The starting design was a nanobody of 126 residues, modelled against a Toprim domain-containing protein from a Candidatus Woesearchaeota archaeon. Its CDR3 loop lay along a target strand, while CDR1 and CDR2 met charged residues on and near a neighbouring helix. All structures and binding effects described here were computed, and none was measured.

Target sequence: MEQLNQLKNLKNDEIIVVEGKNDMRALRKLGIDSSIFLLNNRYKSLVERSESLAKSSRVILLLDTDQKGQELTKQMQNHLKDQGVHVNTKLGKTLLRTAGCRTVESLASVLNKTG

Starting nanobody: QVQLQESGGGLVQAGGSLRLSCAASGSDFSDDDMGWYRQAPGKEREFVAGIDWSGRTDYADSVKGRFTISRDNAKNTVYLQMNSLKPEDTAVYYCAVVADYHGLAYLRGRDLISYWGQGTQVTVSS

Predicted structure:
Amino acid sequence: MEQLNQLKNLKNDEIIVVEGKNDMRALRKLGIDSSIFLLNNRYKSLVERSESLAKSSRVILLLDTDQKGQELTKQMQNHLKDQGVHVNTKLGKTLLRTAGCRTVESLASVLNKTG
Amino acid sequence: QVQLQESGGGLVQAGGSLRLSCAASGSDFSDDDMGWYRQAPGKEREFVAGIDWSGRTDYADSVKGRFTISRDNAKNTVYLQMNSLKPEDTAVYYCAVVADYHGLAYLRGRDLISYWGQGTQVTVSS
Repeated sequence: MEQLNQLKNLKNDEIIVVEGKNDMRALRKLGIDSSIFLLNNRYKSLVERSESLAKSSRVILLLDTDQKGQELTKQMQNHLKDQGVHVNTKLGKTLLRTAGCRTVESLASVLNKTG
Repeated sequence: QVQLQESGGGLVQAGGSLRLSCAASGSDFSDDDMGWYRQAPGKEREFVAGIDWSGRTDYADSVKGRFTISRDNAKNTVYLQMNSLKPEDTAVYYCAVVADYHGLAYLRGRDLISYWGQGTQVTVSS
């Protein structure tokens, strides 16, 4: 799967953004060892989390494609753009669509079964 | 409430060995990257060793080949085996966790550390 290969071959200054640890675990089960940032932090605002990411050359947003995930993607994209960060949302959306998943955490079970 | 508790420090002769432990409580850090830092009197806190979620490790040049970092996720604990100790290894040693970022390189940045331990003194006499 082309999208998985792209996620596995990220540069050292690129980072994947997911919501929580279950999403990260799913990616790790798929052999993705690339750097990951977790958005789920009850002590930081969305603005503060986007400021933490400003050090990266490119951010790959990989969030759920349901209504909540789409809104979070848009909010993060807007904040990161304001910080001058290059943001990719297409890779994550294409991966979830091709796998038939709406949630990132289900990717490992779906893709490992289909081989 | 997250707590990191270091132990295993003490006084040791040059050439000797110590094993530091850092027991974490208040959260499960099995998926997080963890590390050890040290601070000698009058110096800034410096990176010593880091270990990622998969067990991959990184070391400062000054300790490479002498120190070994490891983790036991069942005990929520990270260790530092220090061999061939030198007087210049004398410092307070701190355990650290990076909770937001997951990538071995992020342990080298002190400003990205989410949680610090209270420290344990290591003194190496000649």

Residues are numbered sequentially along each chain, without an antibody numbering scheme. In CDR3, binder Asp100 and His102 formed backbone hydrogen bonds with target Leu38 and Ile36, respectively, and binder Tyr101 and Tyr106 rested against target Ile15. In the other loops, binder Asp31, Asp32 and Arg56 formed salt bridges with target Arg25, Lys21 and Asp33, in that order, and binder Trp53 leaned on target Arg28 and Asp33. Each variant was built from, and compared with, the best design so far, called the parent.

The first variant changed Asp100 to Thr and Leu112 to Phe. Asp100 touched target Phe37, hydrogen-bonded to Asn41 and paired with Lys44, while Leu112 grazed target Lys55. With both substitutions present, the binder's predicted hold stayed about the same, and the parent was kept. Thr100 preserved the strand contacts and the hydrogen bond to target Asn41 but lost the salt bridge, suggesting that this charge pair was dispensable here. Phe112 still only grazed target Lys55.

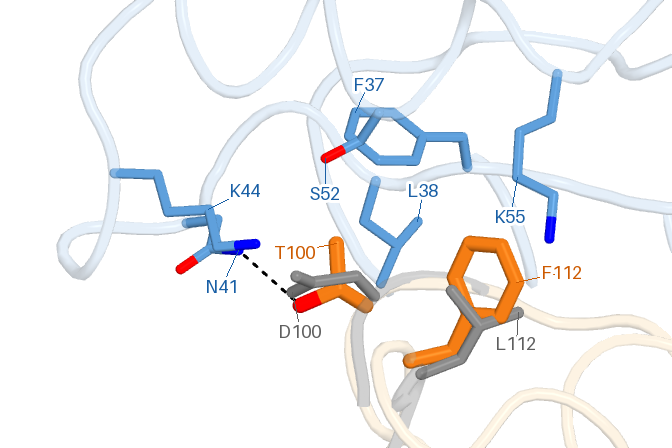
Asp100 to Thr and Leu112 to Phe, with old side chains gray, new ones orange, and target residues including Phe37, Lys44 and Lys55 blue. Here and below, any dashes link polar atoms that lie close in one sampled model; a bond that most other predictions lack is treated as absent in the text.

Next came His102 to Trp, at a position nestled against target Met24, Ile36 and Leu38. According to the model, this likely diminished binding greatly. No reliable pose emerged, perhaps because the larger indole could not fit while the backbone stayed paired with the strand.

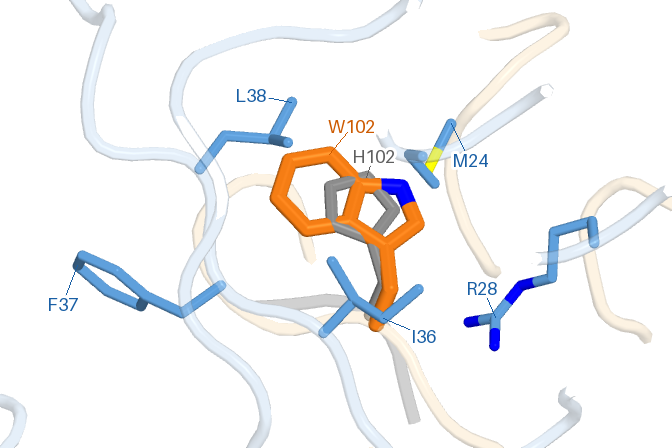
His102 to Trp beside target Met24, Ile36 and Leu38.

His102 to Phe placed a single, nonpolar ring at the same site. After this substitution, the binder was predicted to hold on far more loosely than the parent, and it could not be placed with confidence. Phenylalanine is only modestly larger than histidine, so the site may depend on the imidazole's polarity as well as its compact shape.

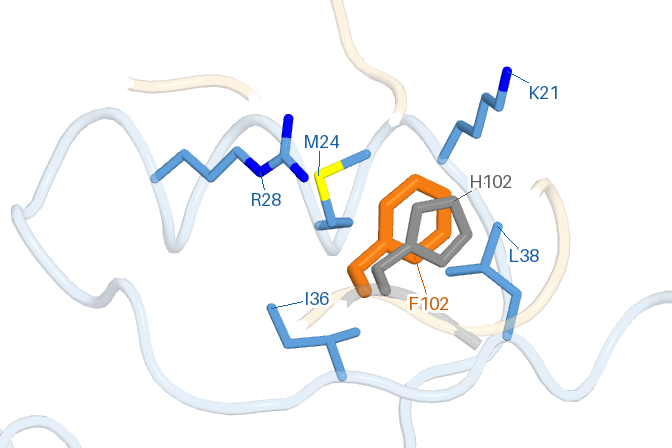
His102 to Phe beside target Met24, Arg28, Ile36 and Leu38.

Arg56 to Lys was combined with Asp100 to Asn, altering the partners of target Asp33 and Lys44. In silico, affinity declined sharply relative to the parent, and the binding geometry became uncertain. Both substitutions look conservative, but lysine lacks arginine's broad hydrogen-bonding group and asparagine lacks aspartate's charge. Their effects could not be separated.

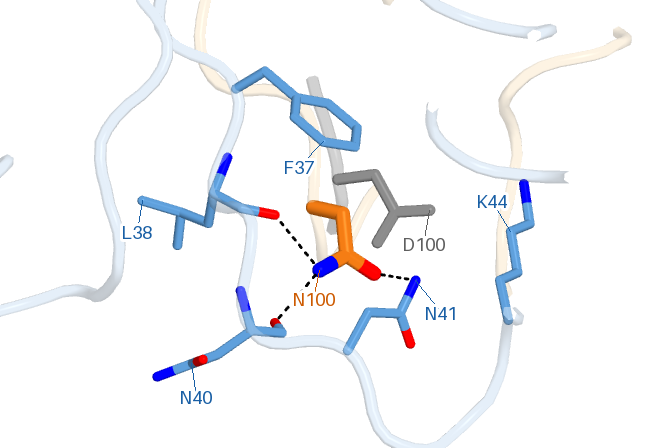
Asp100 to Asn near target Phe37, Asn41 and Lys44.

Tyr106 to Gln replaced the ring that rested on target Ile15. With glutamine there, the hold was expected to loosen greatly, and the model found no convincing arrangement. A flexible, polar side chain is probably a poor cover for a hydrophobic isoleucine.

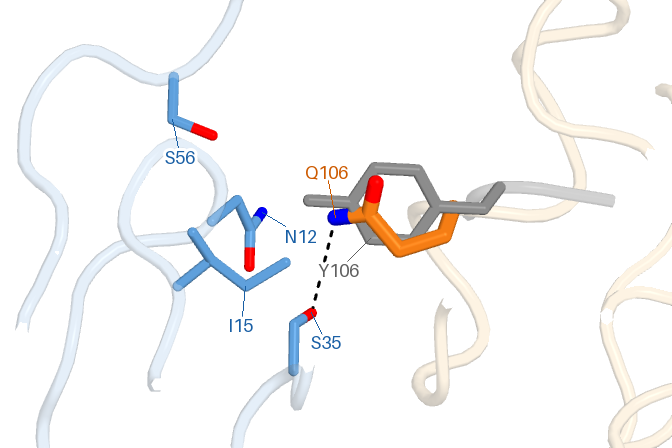
Tyr106 to Gln near target Asn12, Ile15 and Ser35.

Tyr101 to Thr shortened a residue that touched target Ile15, Phe37 and Ser52 and hydrogen-bonded to the Ser52 backbone. The model indicated little effect on binding, so the parent stayed. Thr101 retained only the contact with target Phe37, and binder Asp31 stopped packing against target Arg25. However, binder Tyr106 gained a hydrogen bond to target Ser56 and binder Leu112 settled against target Ser52, which may have compensated.

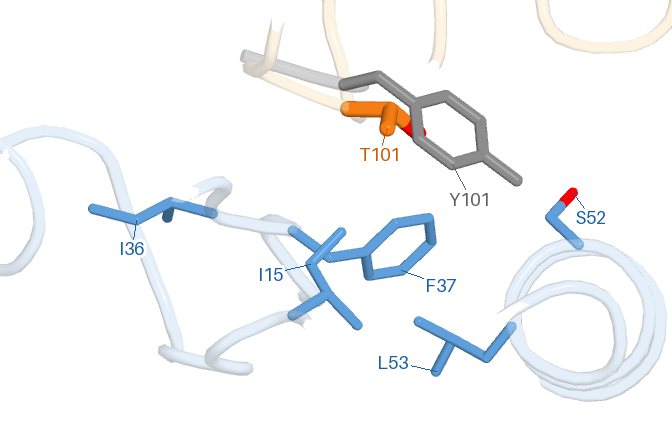
Tyr101 to Thr among target Ile15, Phe37 and Ser52.

Another variant joined Asp32 to Gly with Ala99 to Ser. Asp32 paired with target Lys21, and Ala99 scarcely reached target Leu38. The modelled binder then held on much more loosely than the parent, without a well-defined pose. Lost charge, a more flexible CDR1 or a new hydroxyl beside the strand could each have contributed.

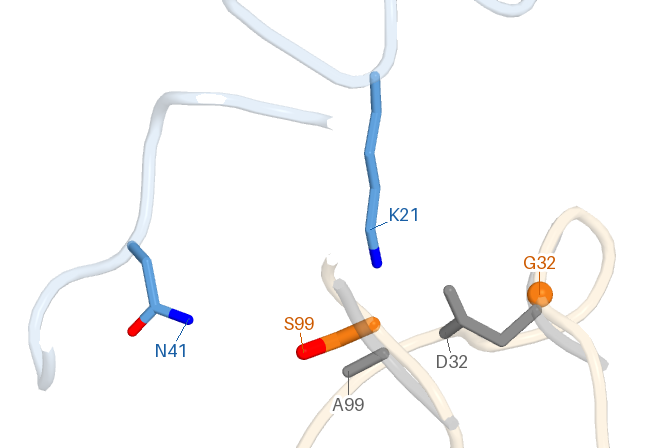
Ala99 to Ser and Asp32 to Gly with target Lys21 and Asn41.

Tyr101 to Phe removed the hydroxyl from the residue that hydrogen-bonded to the backbone of target Ser52. Computed affinity improved, and this variant became the parent. Phe101 kept the contacts with target Ile15, Phe37 and Ser52 and added Leu53, although binder Asp31 no longer packed against target Arg25. This largely hydrophobic patch seemed to suit a plain ring well enough to outweigh the lost hydrogen bond.

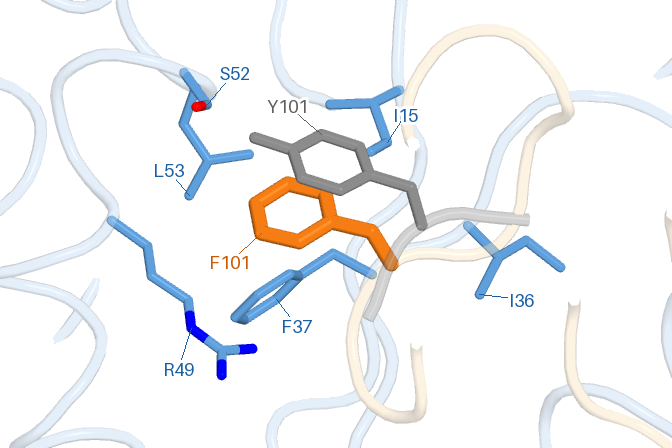
Tyr101 to Phe among target Ile15, Phe37, Ser52 and Leu53.

Asp28 to Gly and Arg56 to Phe changed residues that, in this parent, only brushed target Lys21 and Asp33, respectively. With the pair present, the predicted hold loosened severely, and no trustworthy complex formed. Such faint contacts did not explain so large a loss.

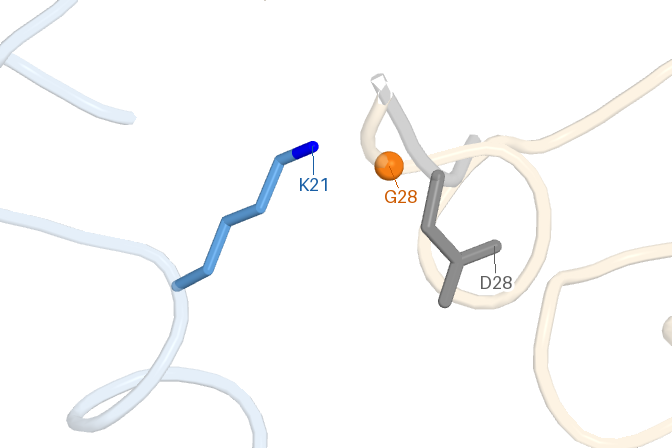
Asp28 to Gly near target Lys21.

Asp32 to Leu came with Tyr115 to Ser. The aspartate paired with target Lys21, whereas the tyrosine had no lasting target contact. By the model's account, binding was likely unchanged, and neither substitution was carried forward. Neither new residue engaged the target steadily, but binder Asp28 gained a salt bridge with target Arg25, possibly offsetting the one lost.

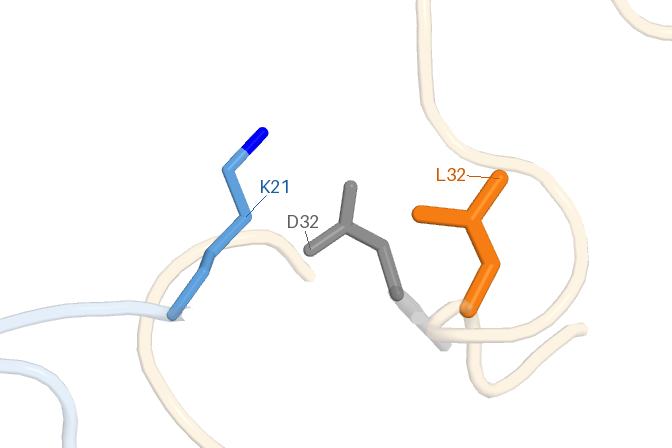
Asp32 to Leu near target Lys21.

Phe101 to Tyr and Tyr106 to Arg altered both rings on target Ile15, the latter of which now also touched target Ser35. Afterwards, the binder was expected to grip far more loosely than the parent, and its position was unresolved. Since the starting design had accommodated Tyr101, a charged arginine beside the isoleucine was the likelier cause, though it was not tested alone.

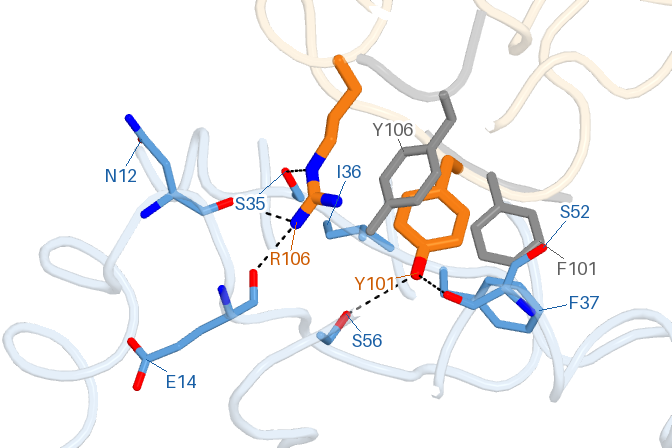
Phe101 to Tyr and Tyr106 to Arg near target Ser35, Phe37 and Ser52.

Asp100 to Phe was paired with Tyr106 to Phe. In this parent, Asp100 lay against target Phe37 and formed its salt bridge with target Arg49, while Tyr106 covered target Ile15 and Ser35. In silico, affinity fell far below the parent's. Phe100 kept the backbone bond and touched target Phe37, Asn41 and Arg49, and Phe106 kept the tyrosine's contacts. Trading a salt bridge for a bulky ring among polar residues may have been costly, although the missing hydroxyl at position 106 could also have mattered.

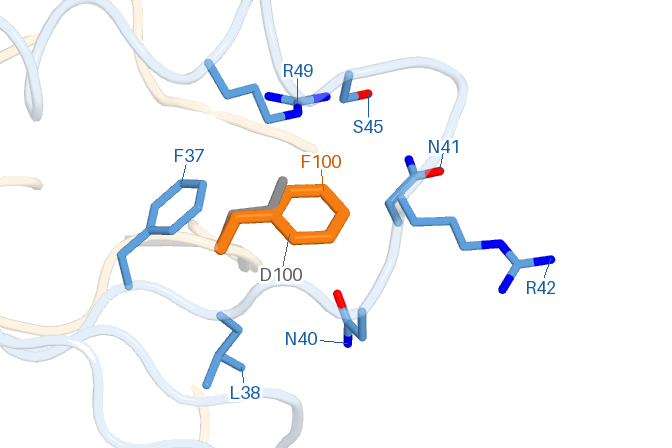
Asp100 to Phe near target Phe37, Asn41 and Arg49.

The same two positions then received Asp100 to Lys and Tyr106 to Gly. With these in place, the modelled hold weakened drastically, leaving no credible pose. Lysine may have repelled target Arg49, and glycine offered no side chain to cover target Ile15.

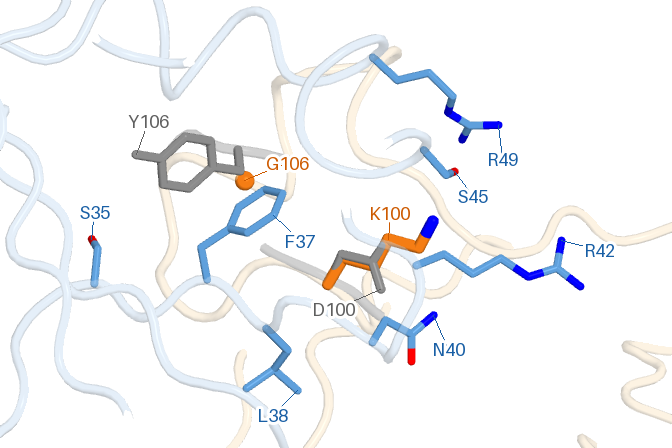
Asp100 to Lys and Tyr106 to Gly near target Ser35, Phe37 and Arg49.

Phe101 to Trp and His102 to Met changed neighbours that faced the patches around target Phe37 and Met24, respectively. The model suggested that binding was greatly diminished, and it could not settle on a placement. Tryptophan may have crowded its patch, and methionine, like the other replacements for His102, lacked the small polar ring.

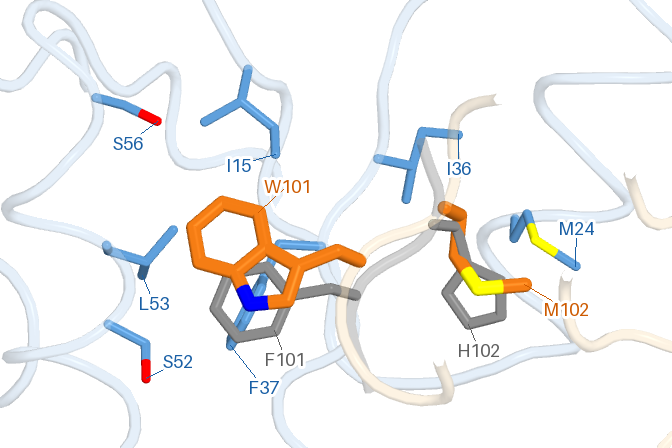
Phe101 to Trp and His102 to Met among target Ile15, Met24, Ile36 and Phe37.

Trp53 to Lys was combined with Ala105 to Gln. Trp53 leaned on target Arg28, and Ala105 made no steady contact. After these substitutions, the binder was predicted to hold on more tightly than the parent, and both were carried forward. Gln105 hydrogen-bonded to target Ser35 and the backbone of target Asn12, and binder Leu112 gained a backbone hydrogen bond with target Arg49. Lys53 merely skimmed target Arg25, so the new hydrogen bonds were a plausible source of the gain, though neither substitution was isolated.

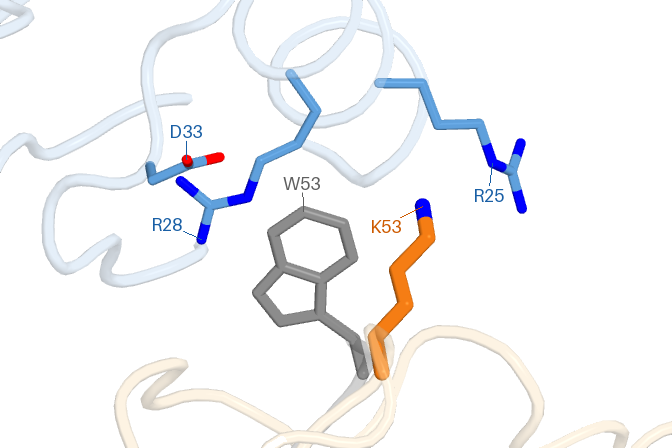
Trp53 to Lys near target Arg25, Arg28 and Asp33.

Val98 to Asn and Leu112 to Glu followed. Val98 had no persistent contact, and Leu112 offered only its backbone bond with target Arg49. Computed affinity rose, making this the new parent. Glu112 kept that bond, packed against and hydrogen-bonded to target Ser52, and formed a salt bridge with target Lys55. Binder Asp28 and Asp111 also gained backbone hydrogen bonds with target Lys21 and Arg49, respectively. A carboxylate probably suited this polar, positively charged helix surface, although Asn98, still without a steady contact, might have influenced the loop's shape.

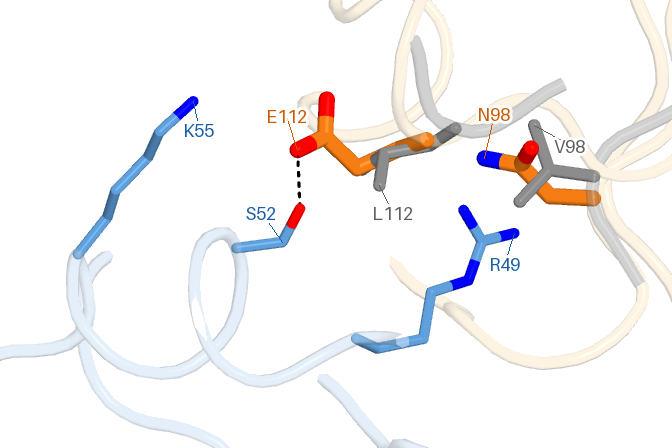
Leu112 to Glu and Val98 to Asn with target Arg49, Ser52 and Lys55.

Asp31 to Glu came with Lys53 to Trp. Asp31 touched target Lys21 and paired with target Arg25, while Lys53 held its positive charge close to that same arginine. With both substitutions present, the predicted hold tightened, and they were kept. Glu31 packed along target Arg25 while maintaining the salt bridge, and Trp53 again rested on target Arg28. The longer acid, the restored ring and relief from charge repulsion may all have helped.

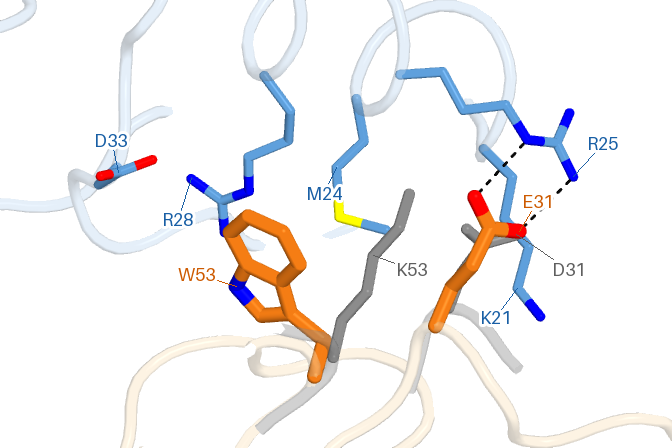
Asp31 to Glu and Lys53 to Trp near target Lys21, Arg25 and Arg28.

This variant was the best overall, with a confidently modelled interface and far better predicted binding than the starting design. It carried Asp31 to Glu, Val98 to Asn, Tyr101 to Phe, Ala105 to Gln and Leu112 to Glu.

Final nanobody: QVQLQESGGGLVQAGGSLRLSCAASGSDFSEDDMGWYRQAPGKEREFVAGIDWSGRTDYADSVKGRFTISRDNAKNTVYLQMNSLKPEDTAVYYCAVNADFHGLQYLRGRDEISYWGQGTQVTVSS

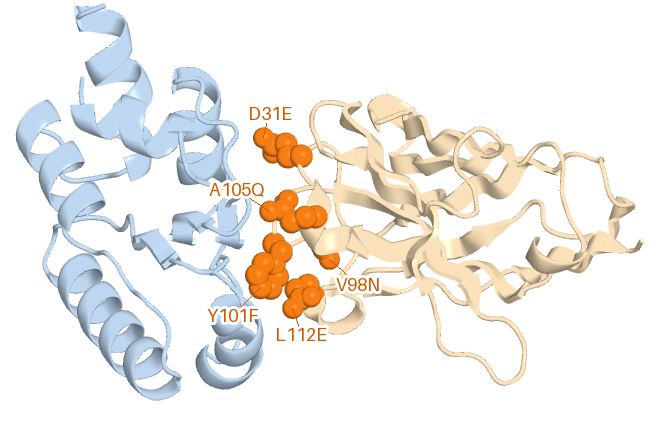
The final complex, with the target pale blue, the binder pale orange and side chains that differ from the start as orange spheres.

Against this target, the predictions favored a CDR3 that paired its backbone with the strand at target Ile36 and Leu38 and covered the adjacent hydrophobic surface. That meant histidine at binder position 102, phenylalanine at 101, tyrosine at 106 and a small polar residue at 100, where aspartate served and threonine appeared tolerable. Around this core, the favored designs offered Gln105 to target Asn12 and Ser35, Trp53 to target Arg28, and acids at 31 and 112 to target Arg25 and Lys55. The acid at binder position 32 seemed more dispensable.

The predictions argued against replacing binder His102 or removing the ring at 106. With less certainty, because those substitutions came in pairs, they also disfavored a bulky or positive residue at 100, a positive charge beside target Arg25, glycine in place of the CDR1 acids, and replacement of binder Arg56.